# Fitting a minibinder to a Panacea domain

How can a small protein grip both an exposed strand, whose backbone needs hydrogen-bond partners, and a helical surface that mixes oily and charged side chains? That is the problem posed by this site on a bacterial antitoxin SocA-like Panacea domain-containing protein.

Target: MKITFDIPWTRYALIAELAKRLDGVNPQFGKTVLEKLVFFLQEIYGIKCGYDFELYSYGPFDSQLLGDLDLVEHWGGVTVLRVNNSFGGYRIQPSEKVDSIVGKAKEFIEDQKTEKALDDLVSNYGAMTARDLELRATTVYVERGLRKKGEYRSKEKICSLVSQIKPKFDFQEIEQAVLELKKRSHIEFTD

Starting binder, 63 residues: MTIEELIELLAKKYGGKPTLSSLIFIMLEFLSPEEREKLKKLLDEVPENDGADEITFDPDERR

Here is the predicted structure of the unmutated complex.
């Protein structure tokens, strides 16, 4: 049986480009940080990568984005290293073919909307720890979920839902993240 | 589940034809070790194909 697959070069180029931009910027840039930054590109900046983060809420998210990462590593666009420190996890670094992979989707990567989104993403979120990004990504996810359902959105409602989903964060740090995101206009609520 | 059913599910899930990233699921569920090696060899050639937006895999093809 023959199977024909699309080759989504925009996704592979984006992963490679993020590795380039985060190199020397975020010592925690790995699989977790990558996931949150791609989520922000889609949900905050409107850069359509084709990932369905709601679909992955029923199972592990790494079936597509992390599979794309594995392909980019296989082609020599990045190196994925297991780290032996108190945080654990993986680190992603640009590798020999990184510019070749970016070049496969040059029109997409050099588009003005994409370039501005990547610049702003790195400026606002690029140096954050995986923990700080998890909090902000959960907050954006909650706000967008309420928005889609047409439900009332208040600071208190968003903070409460984030606290329920991620009980490891205390209320003060949740509230600070919610207000920060509101100030940037990356979420919206009425209070 | 058959491979045809999986292809249909993946196409629905991702809005059309399955993407190359879906190969991990196909490799794990349907391919023998020998067919996986064929696929890995095909994958090595993807970035060398000038401008290709698609790739076709035939697990039954010999050499």
């Amino acid at each position: 049986m023959k199977i024909t697959f699309d080759i989504p070069w925009t996704r592979y180029a984006l992963i490679a480009e993020l590795a380039k931009r985060l190199d020397g910027v975020n010592p925690q840039f790995g699989k977790t940080v990558l996931e949150k930054l791609v989520f922000f590109l889609q949900e905050i900046y409107g850069i359509k990568c084709g990932y369905d983060f709601e679909l992955y809420s029923y199972g592990p998210f790494d079936s597509q984005l992390l599979g794309d990462l594995d392909l980019v590593e296989h082609w020599g666009g990045v190196t994925v290293l297991r780290v032996n420190n108190s945080f654990g996890g993986y680190r992603i670094q640009p590798s020999e073919k990184v510019d070749s992979i970016v070049g496969k989707a040059k029109e997409f990567i050099e588009d003005q909307k994409t370039e501005k989104a990547l610049d702003d993403l790195v400026s606002n979120y690029g140096a954050m720890t995986a923990r700080d990004l998890e909090l902000r990504a959960t907050t954006v996810y909650v706000e967008r979920g309420l928005r889609k359902k047409g439900e009332y959105r208040s600071k208190e409602k968003i903070c409460s839902l984030v606290s329920q989903i991620k009980p490891k964060f205390d209320f003060q740090e949740i509230e600070q993240a919610v207000l920060e995101l509101k100030k940037r206009s990356h979420i919206e609520f009425t209070d | 589940m058959t491979i045809e059913e999986l292809i249909e599910l993946l196409a629905k899930k991702y809005g059309g034809k399955p993407t190359l990233s879906s190969l991990i699921f196909i490799m794990l569920e349907f391919l023998s070790p020998e067919e996986r090696e064929k696929l890995k060899k095909l994958l090595d050639e993807v970035p060398e194909n000038d401008g290709a937006d698609e790739i076709t895999f035939d697990p039954d093809e010999r050499r």

All structures and outcomes here come from computation, not experiment. Each design makes swaps in the parent sequence, the best binder so far, and is compared with it. Residues belong to the binder unless marked as the target's.

## Design 1

In helix 2, Leu23 to Met alters a contact with target Phe5, and Phe25 to His alters a residue with no steady partner. Glu54 to Gly removes a strand side chain lying against target Thr4, near target Asp6. Claim: this is a better predicted binder. Agree or disagree?

Prediction: Disagree; it binds far worse. No reliable complex emerges. Glycine may loosen the strand, but the helix swaps could also be responsible.

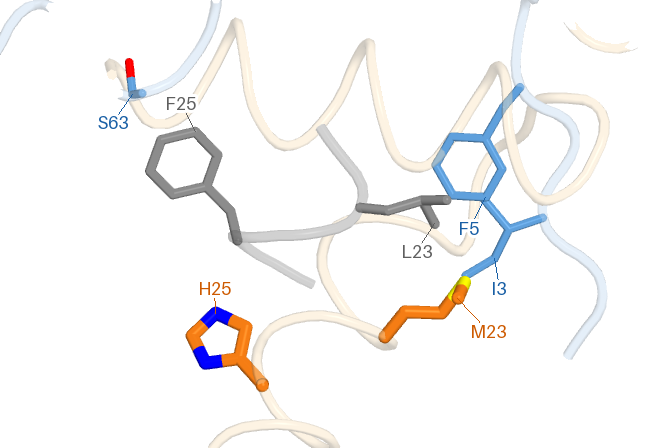
Phe25 to His and Leu23 to Met, overlaid on the parent pose near target Ile3, Phe5 and Ser63, with old side chains gray, new ones orange and target residues blue. The close-ups each come from a single predicted structure, whose polar contacts are dashed; some don't hold up in repeat predictions, and the text doesn't count them.

## Design 2

The swaps are Pro18 to Ala, Leu43 to Met, Glu54 to Gln and Phe57 to Val. The old residues meet target Phe5, Leu71, Thr4 and Ile3, respectively. Does the modelled variant bind more tightly?

Prediction: No, far less tightly. The model cannot place it confidently. Losing proline's rigidity and an aromatic ring may weaken the hold on the target's strand.

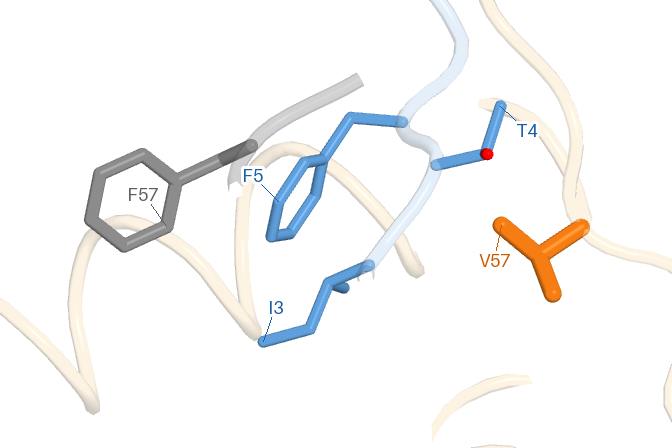
Phe57 to Val, overlaid on the parent pose beside target Ile3, Thr4 and Phe5.

## Design 3

Pro47 to Leu changes a helix 3 residue resting on target Trp75. Glu54 to Thr replaces the acid near target Asp6. Predict the consequence for target engagement.

Prediction: Probably stronger engagement, and this becomes the parent sequence. Leu47 reaches target Trp9, Trp75 and Lys104, while Thr54 still touches target Thr4. Fuller hydrophobic packing and relief of charge repulsion could both contribute.

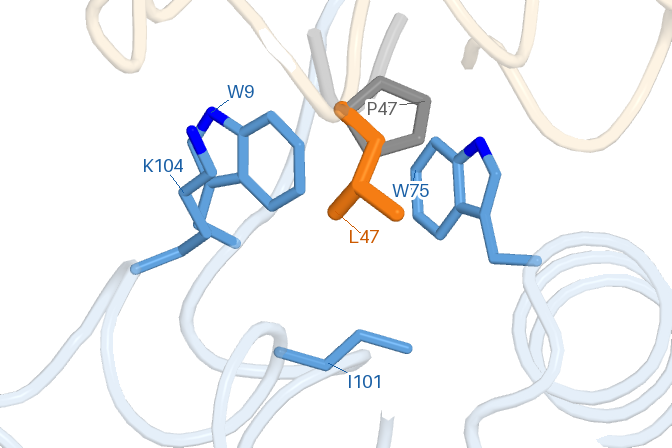
Pro47 to Leu among target Trp9, Trp75, Ile101 and Lys104.

## Design 4

Ala11 to Ile sits against target Met1 and Ile3, and Thr19 to Arg against target Pro8. Leu43 to Phe changes a contact with target Leu71 and His74, and Leu47 to Val one with both target tryptophans. Claim: predicted binding improves. Agree or disagree?

Prediction: Disagree; it binds far worse, with no dependable pose. Three larger side chains may crowd the interface, while valine may lack leucine's reach.

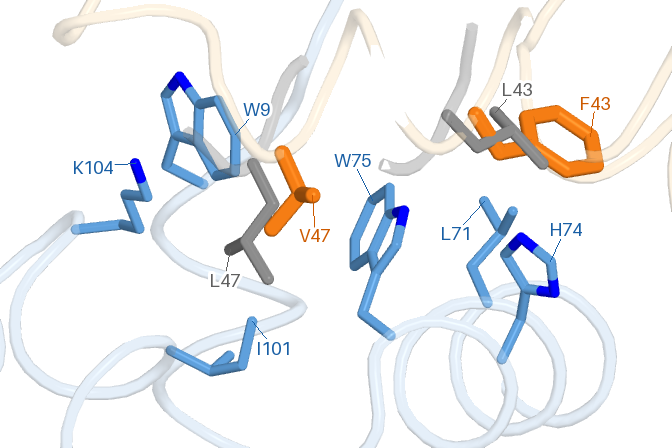
Leu47 to Val and Leu43 to Phe near target Trp9, Leu71, His74 and Trp75.

## Design 5

Three loop swaps, Lys17 to Arg, Thr19 to Ser and Asp53 to Lys, affect contacts with target Asp6, Pro8 and the Ile7 backbone, respectively. Leu47 to His changes the residue on target Trp9 and Trp75. Is the variant expected to bind more tightly?

Prediction: No, less tightly. Arg17 forms a salt bridge with target Asp6, but Ser19 only grazes its neighbours and His47 loses target Trp9. Reduced nonpolar packing is a plausible cause.

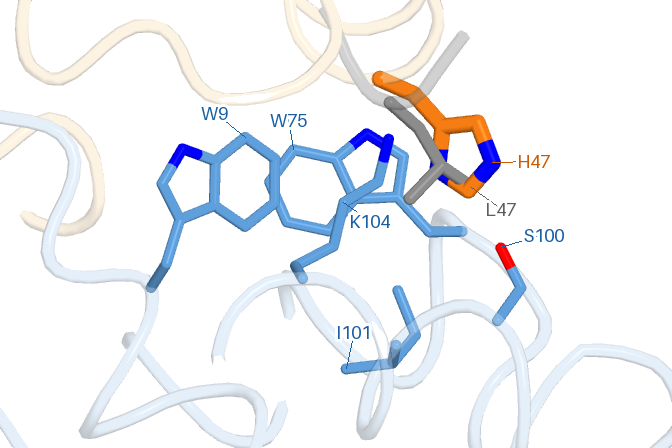
Leu47 to His beside target Trp9, Trp75 and Lys104.

## Design 6

Leu28 to Lys changes a helix 2 residue with no steady partner. Asp53 to Lys and Ile55 to Val change residues whose backbones bond to target Ile7 and Phe5, respectively. What should happen to engagement?

Prediction: Probably stronger engagement, so all three swaps carry forward. Lys28 forms a salt bridge with target Asp70, and Lys53 and Val55 keep their backbone bonds. The new charge pair may explain the gain, though it is not tested alone.

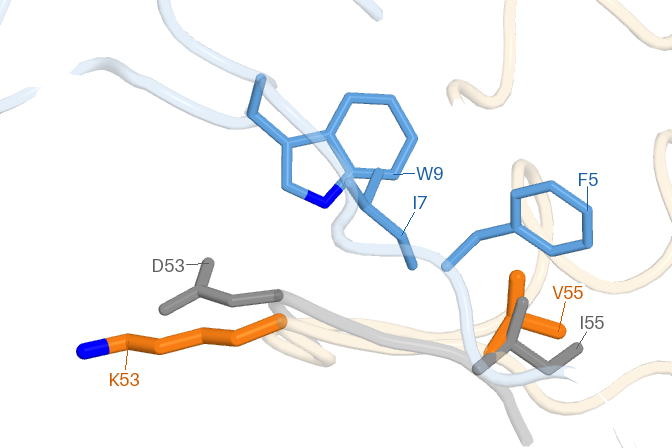
Ile55 to Val and Asp53 to Lys along target Phe5, Ile7 and Trp9.

## Design 7

Pro18 to Glu sits against target Ile3 and Phe5, and Leu20 to Glu among target Phe5, Ile7, Tyr12 and Leu71. Val46 to Met alters packing on target Ile7 and both tryptophans, while Asp50 to Phe replaces the partner of target Lys104. Claim: this is a better predicted binder. Agree or disagree?

Prediction: Disagree; it binds far worse and has no convincing pose. Burying acids among oily residues is costly, making the two glutamates likely culprits.

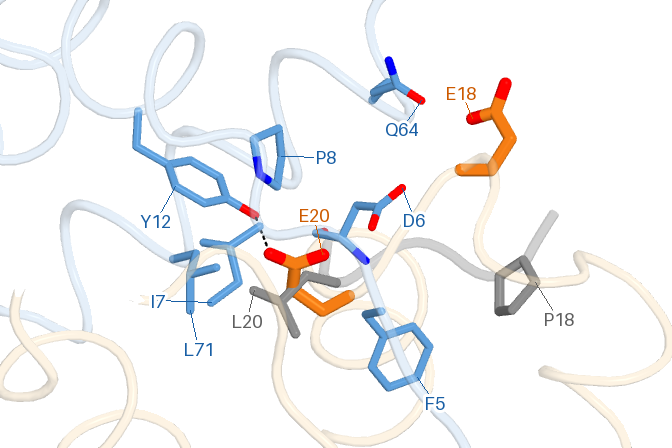
Leu20 to Glu and Pro18 to Glu near target Phe5, Ile7, Tyr12 and Leu71.

## Design 8

Glu4 to Lys barely involves target Ile3, and Arg63 to Tyr changes the free tail. Lys17 to Arg alters the salt bridge to target Asp6, and Ser21 to Thr sits on target Gly67 and Asp68. Does the modelled variant bind more tightly?

Prediction: No, about as tightly, and the parent sequence stays. Lys4 touches target Met1, Arg17 keeps the bridge, and Thr21 hydrogen-bonds to target Tyr12 and Asp68. Losses elsewhere, including Leu20 on target Phe5, may offset these contacts.

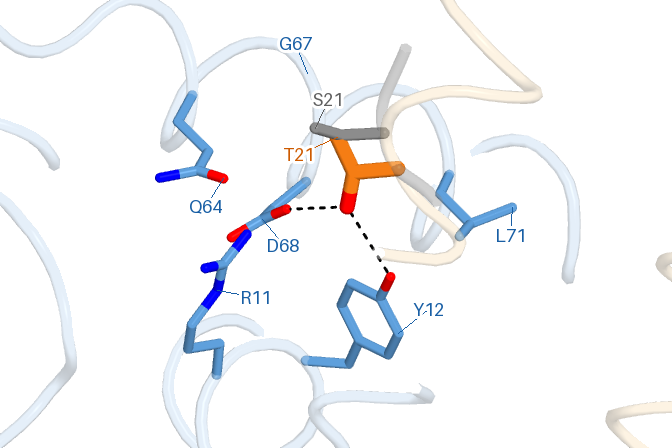
Ser21 to Thr near target Tyr12, Gly67 and Asp68.

## Design 9

Now only Lys17 to Arg, at target Asp6, and Ser21 to Thr, at target Gly67 and Asp68, are made. Predict the effect on engagement.

Prediction: Probably no real change, so neither is kept. The salt bridge and threonine's hydrogen bonds reappear. Both swaps preserve the original charge or hydroxyl, which may be why little changes.

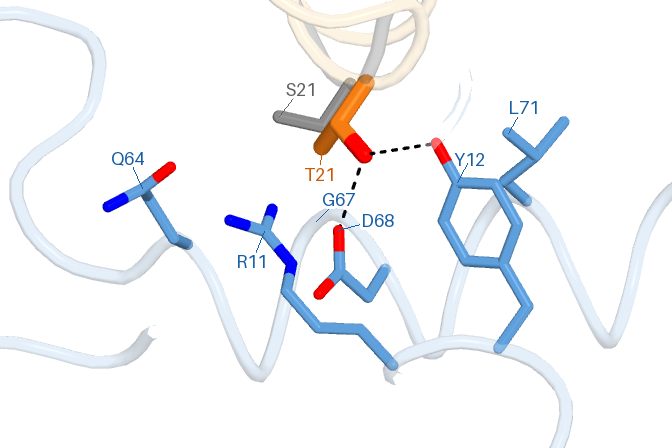
Ser21 to Thr with target Tyr12, Gln64, Gly67 and Asp68.

## Design 10

Glu4 to Leu changes a helix 1 residue grazing target Ile3. In the tail, Asp58 to Ser rests on target Lys2, and Asp60 to Pro lies just by target Met1. Claim: predicted binding improves. Agree or disagree?

Prediction: Disagree; it binds worse. Leu4 packs against target Met1 and Ile3, but Ser58 scarcely reaches the target and Pro60 has no steady contact. Removing two acids near the target's positive amino terminus and Lys2 may outweigh the added packing.

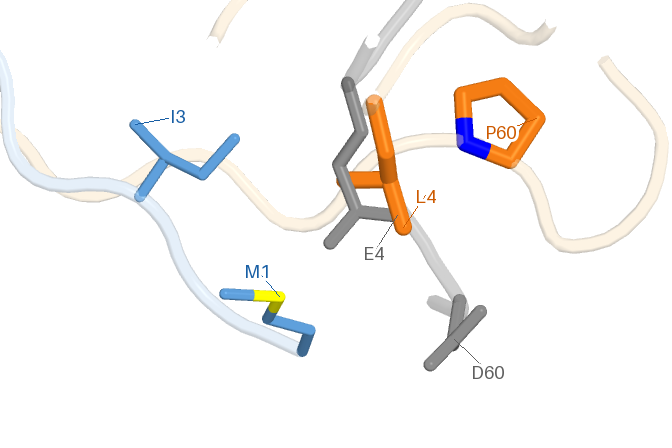
Glu4 to Leu and Asp60 to Pro near target Met1 and Ile3.

## Design 11

Glu4 to Lys, near target Ile3, and Lys17 to Arg, at target Asp6, return. Ile24 to Phe changes the helix 2 contact with target Asp70, Leu71 and His74. Thr56 to Glu changes a strand residue touching target Lys2 and hydrogen-bonding to target Thr4. Is tighter binding expected?

Prediction: Yes, it binds more tightly and becomes the parent sequence. Phe24 keeps the same three partners, while Glu56 stays on target Lys2 but loses the hydrogen bond. Since the first two swaps appeared in a neutral design, the broader ring or the acid beside lysine seems the likelier source.

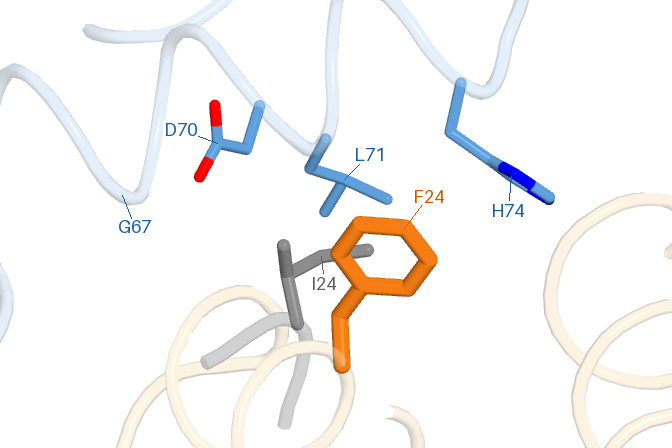
Ile24 to Phe against target Asp70, Leu71 and His74.

## Design 12

Lys4 to Arg and Asp60 to Glu lie by target Ile3 and Met1, respectively. Leu20 to Lys sits among target Ile7, Leu71 and Trp75, and Leu47 to Ala on target Trp9 and Trp75. Predict the consequence for engagement.

Prediction: Probably much weaker engagement, with no trustworthy pose. Both charges have now accompanied a large loss at position 20, suggesting that it needs a nonpolar residue. Alanine may also leave a gap at the tryptophans.

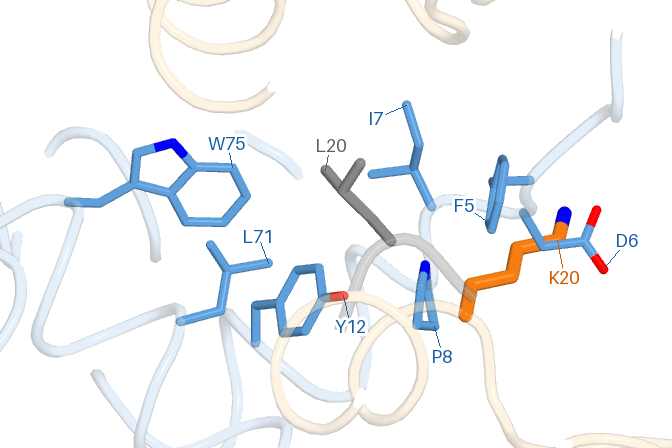
Leu20 to Lys, overlaid on the parent pose among target Ile7, Leu71 and Trp75.

## Design 13

Leu43 to Tyr alters the contact with target Leu71. Val55 to Met, Glu56 to Ser and Pro59 to Val change residues packed against target Ile7, Lys2 and Ile3, respectively. Claim: this is a better predicted binder. Agree or disagree?

Prediction: Disagree; it binds far worse. Yet Tyr43 adds target His74, Met55 keeps its contacts, and Ser56 and Val59 gain hydrogen bonds. Despite some losses elsewhere, the contacts do not explain so large a drop.

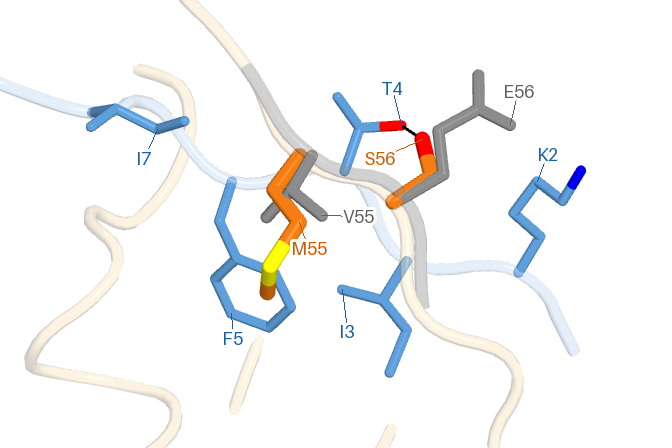
Val55 to Met and Glu56 to Ser along target Lys2, Thr4, Phe5 and Ile7.

## Design 14

Thr19 to Asp sits on target Pro8, Ser21 to Thr at target Tyr12 and Asp68, and Leu47 to Pro on both target tryptophans. Does the modelled variant bind more tightly?

Prediction: No, far less tightly. The binder shifts, Asp19 and Pro47 lose contact, and Thr21 only brushes target Tyr12. Thr21 was tolerated earlier and Pro47 held a pose in the starting binder, so suspicion falls most on Asp19, perhaps repelled by nearby target Asp6.

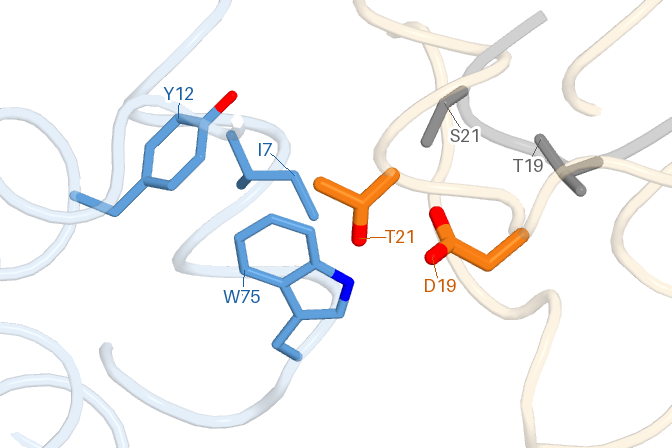
Ser21 to Thr and Thr19 to Asp, with the parent overlaid on the new pose near target Ile7, Tyr12 and Trp75.

## Design 15

Ser21 to His replaces the hydroxyl bonded to target Tyr12 and Asp68. Leu47 to Phe faces target Trp9 and Trp75, and Lys53 to Tyr changes a residue bonded to the target Ile7 backbone. What should happen to engagement?

Prediction: Probably much weaker engagement. No credible complex forms, possibly because rings are too bulky at position 21 or 47.

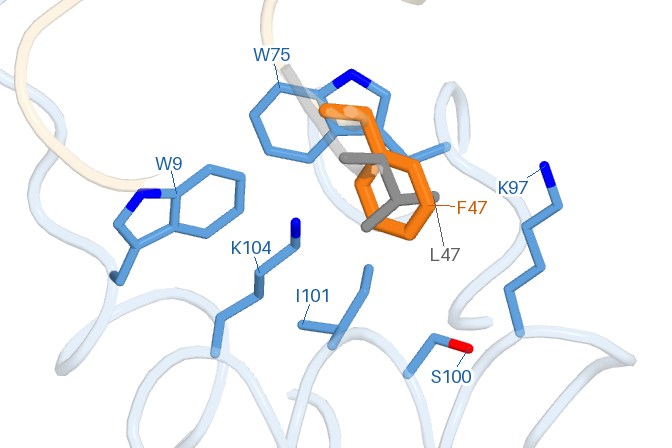
Leu47 to Phe, overlaid on the parent pose near target Trp9, Trp75 and Lys104.

## Design 16

Ser21 to Thr again faces target Tyr12 and Asp68. Ile26 to Val and Leu39 to Val shorten helix residues with no steady target partner, and Asp50 to Asn neutralizes a loop residue grazing target Lys104. Claim: predicted binding improves. Agree or disagree?

Prediction: Agree, it binds better, and the swaps are kept. Thr21 retains the hydrogen bonds and adds packing on target Gly67, while the other three make no steady target contact. Thr21 brought no gain in designs 8 and 9, so subtle repacking within the binder may contribute.

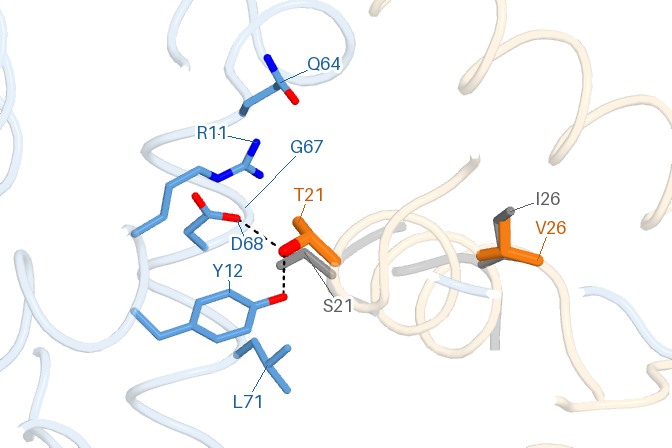
Ser21 to Thr and Ile26 to Val, with target Tyr12, Gly67 and Asp68.

## What this target wants

Design 16 is the best overall and is predicted to bind far better than the start. It carries the swaps from designs 3, 6, 11 and 16.

Final binder: MTIKELIELLAKKYGGRPTLTSLFFVMKEFLSPEEREKVKKLLDEVLENNGAKTVEFDPDERR

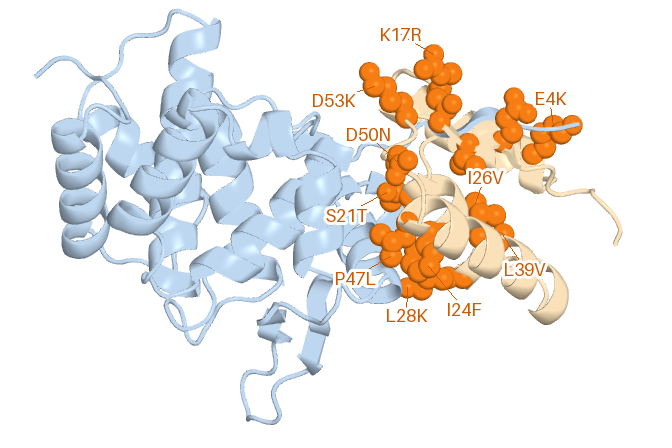
The final complex, with the target pale blue, the binder pale orange and side chains that differ from the start as orange spheres.

The predictions favor backbone pairing of binder positions 53, 55 and 57 with target Ile7, Phe5 and Ile3, with strand-friendly Thr54 and Val55. They favor aliphatic Leu20, Leu43, Val46 and Leu47 over the patch of target Ile7, Trp9, Leu71 and Trp75, with Phe24 beside target His74 and Pro18 on target Phe5.

Around that core, the preferred designs keep Thr19 on target Pro8 and a small hydroxyl at position 21 for target Tyr12 and Asp68. Positive residues at 17 and 28 meet target Asp6 and Asp70, and acids at 56 and 58 lie by target Lys2.

Although no swap is tested alone, the predictions argue against charge at position 20, an acid beside target Asp6, rings at 21, 43 or 47, and shortening Leu47.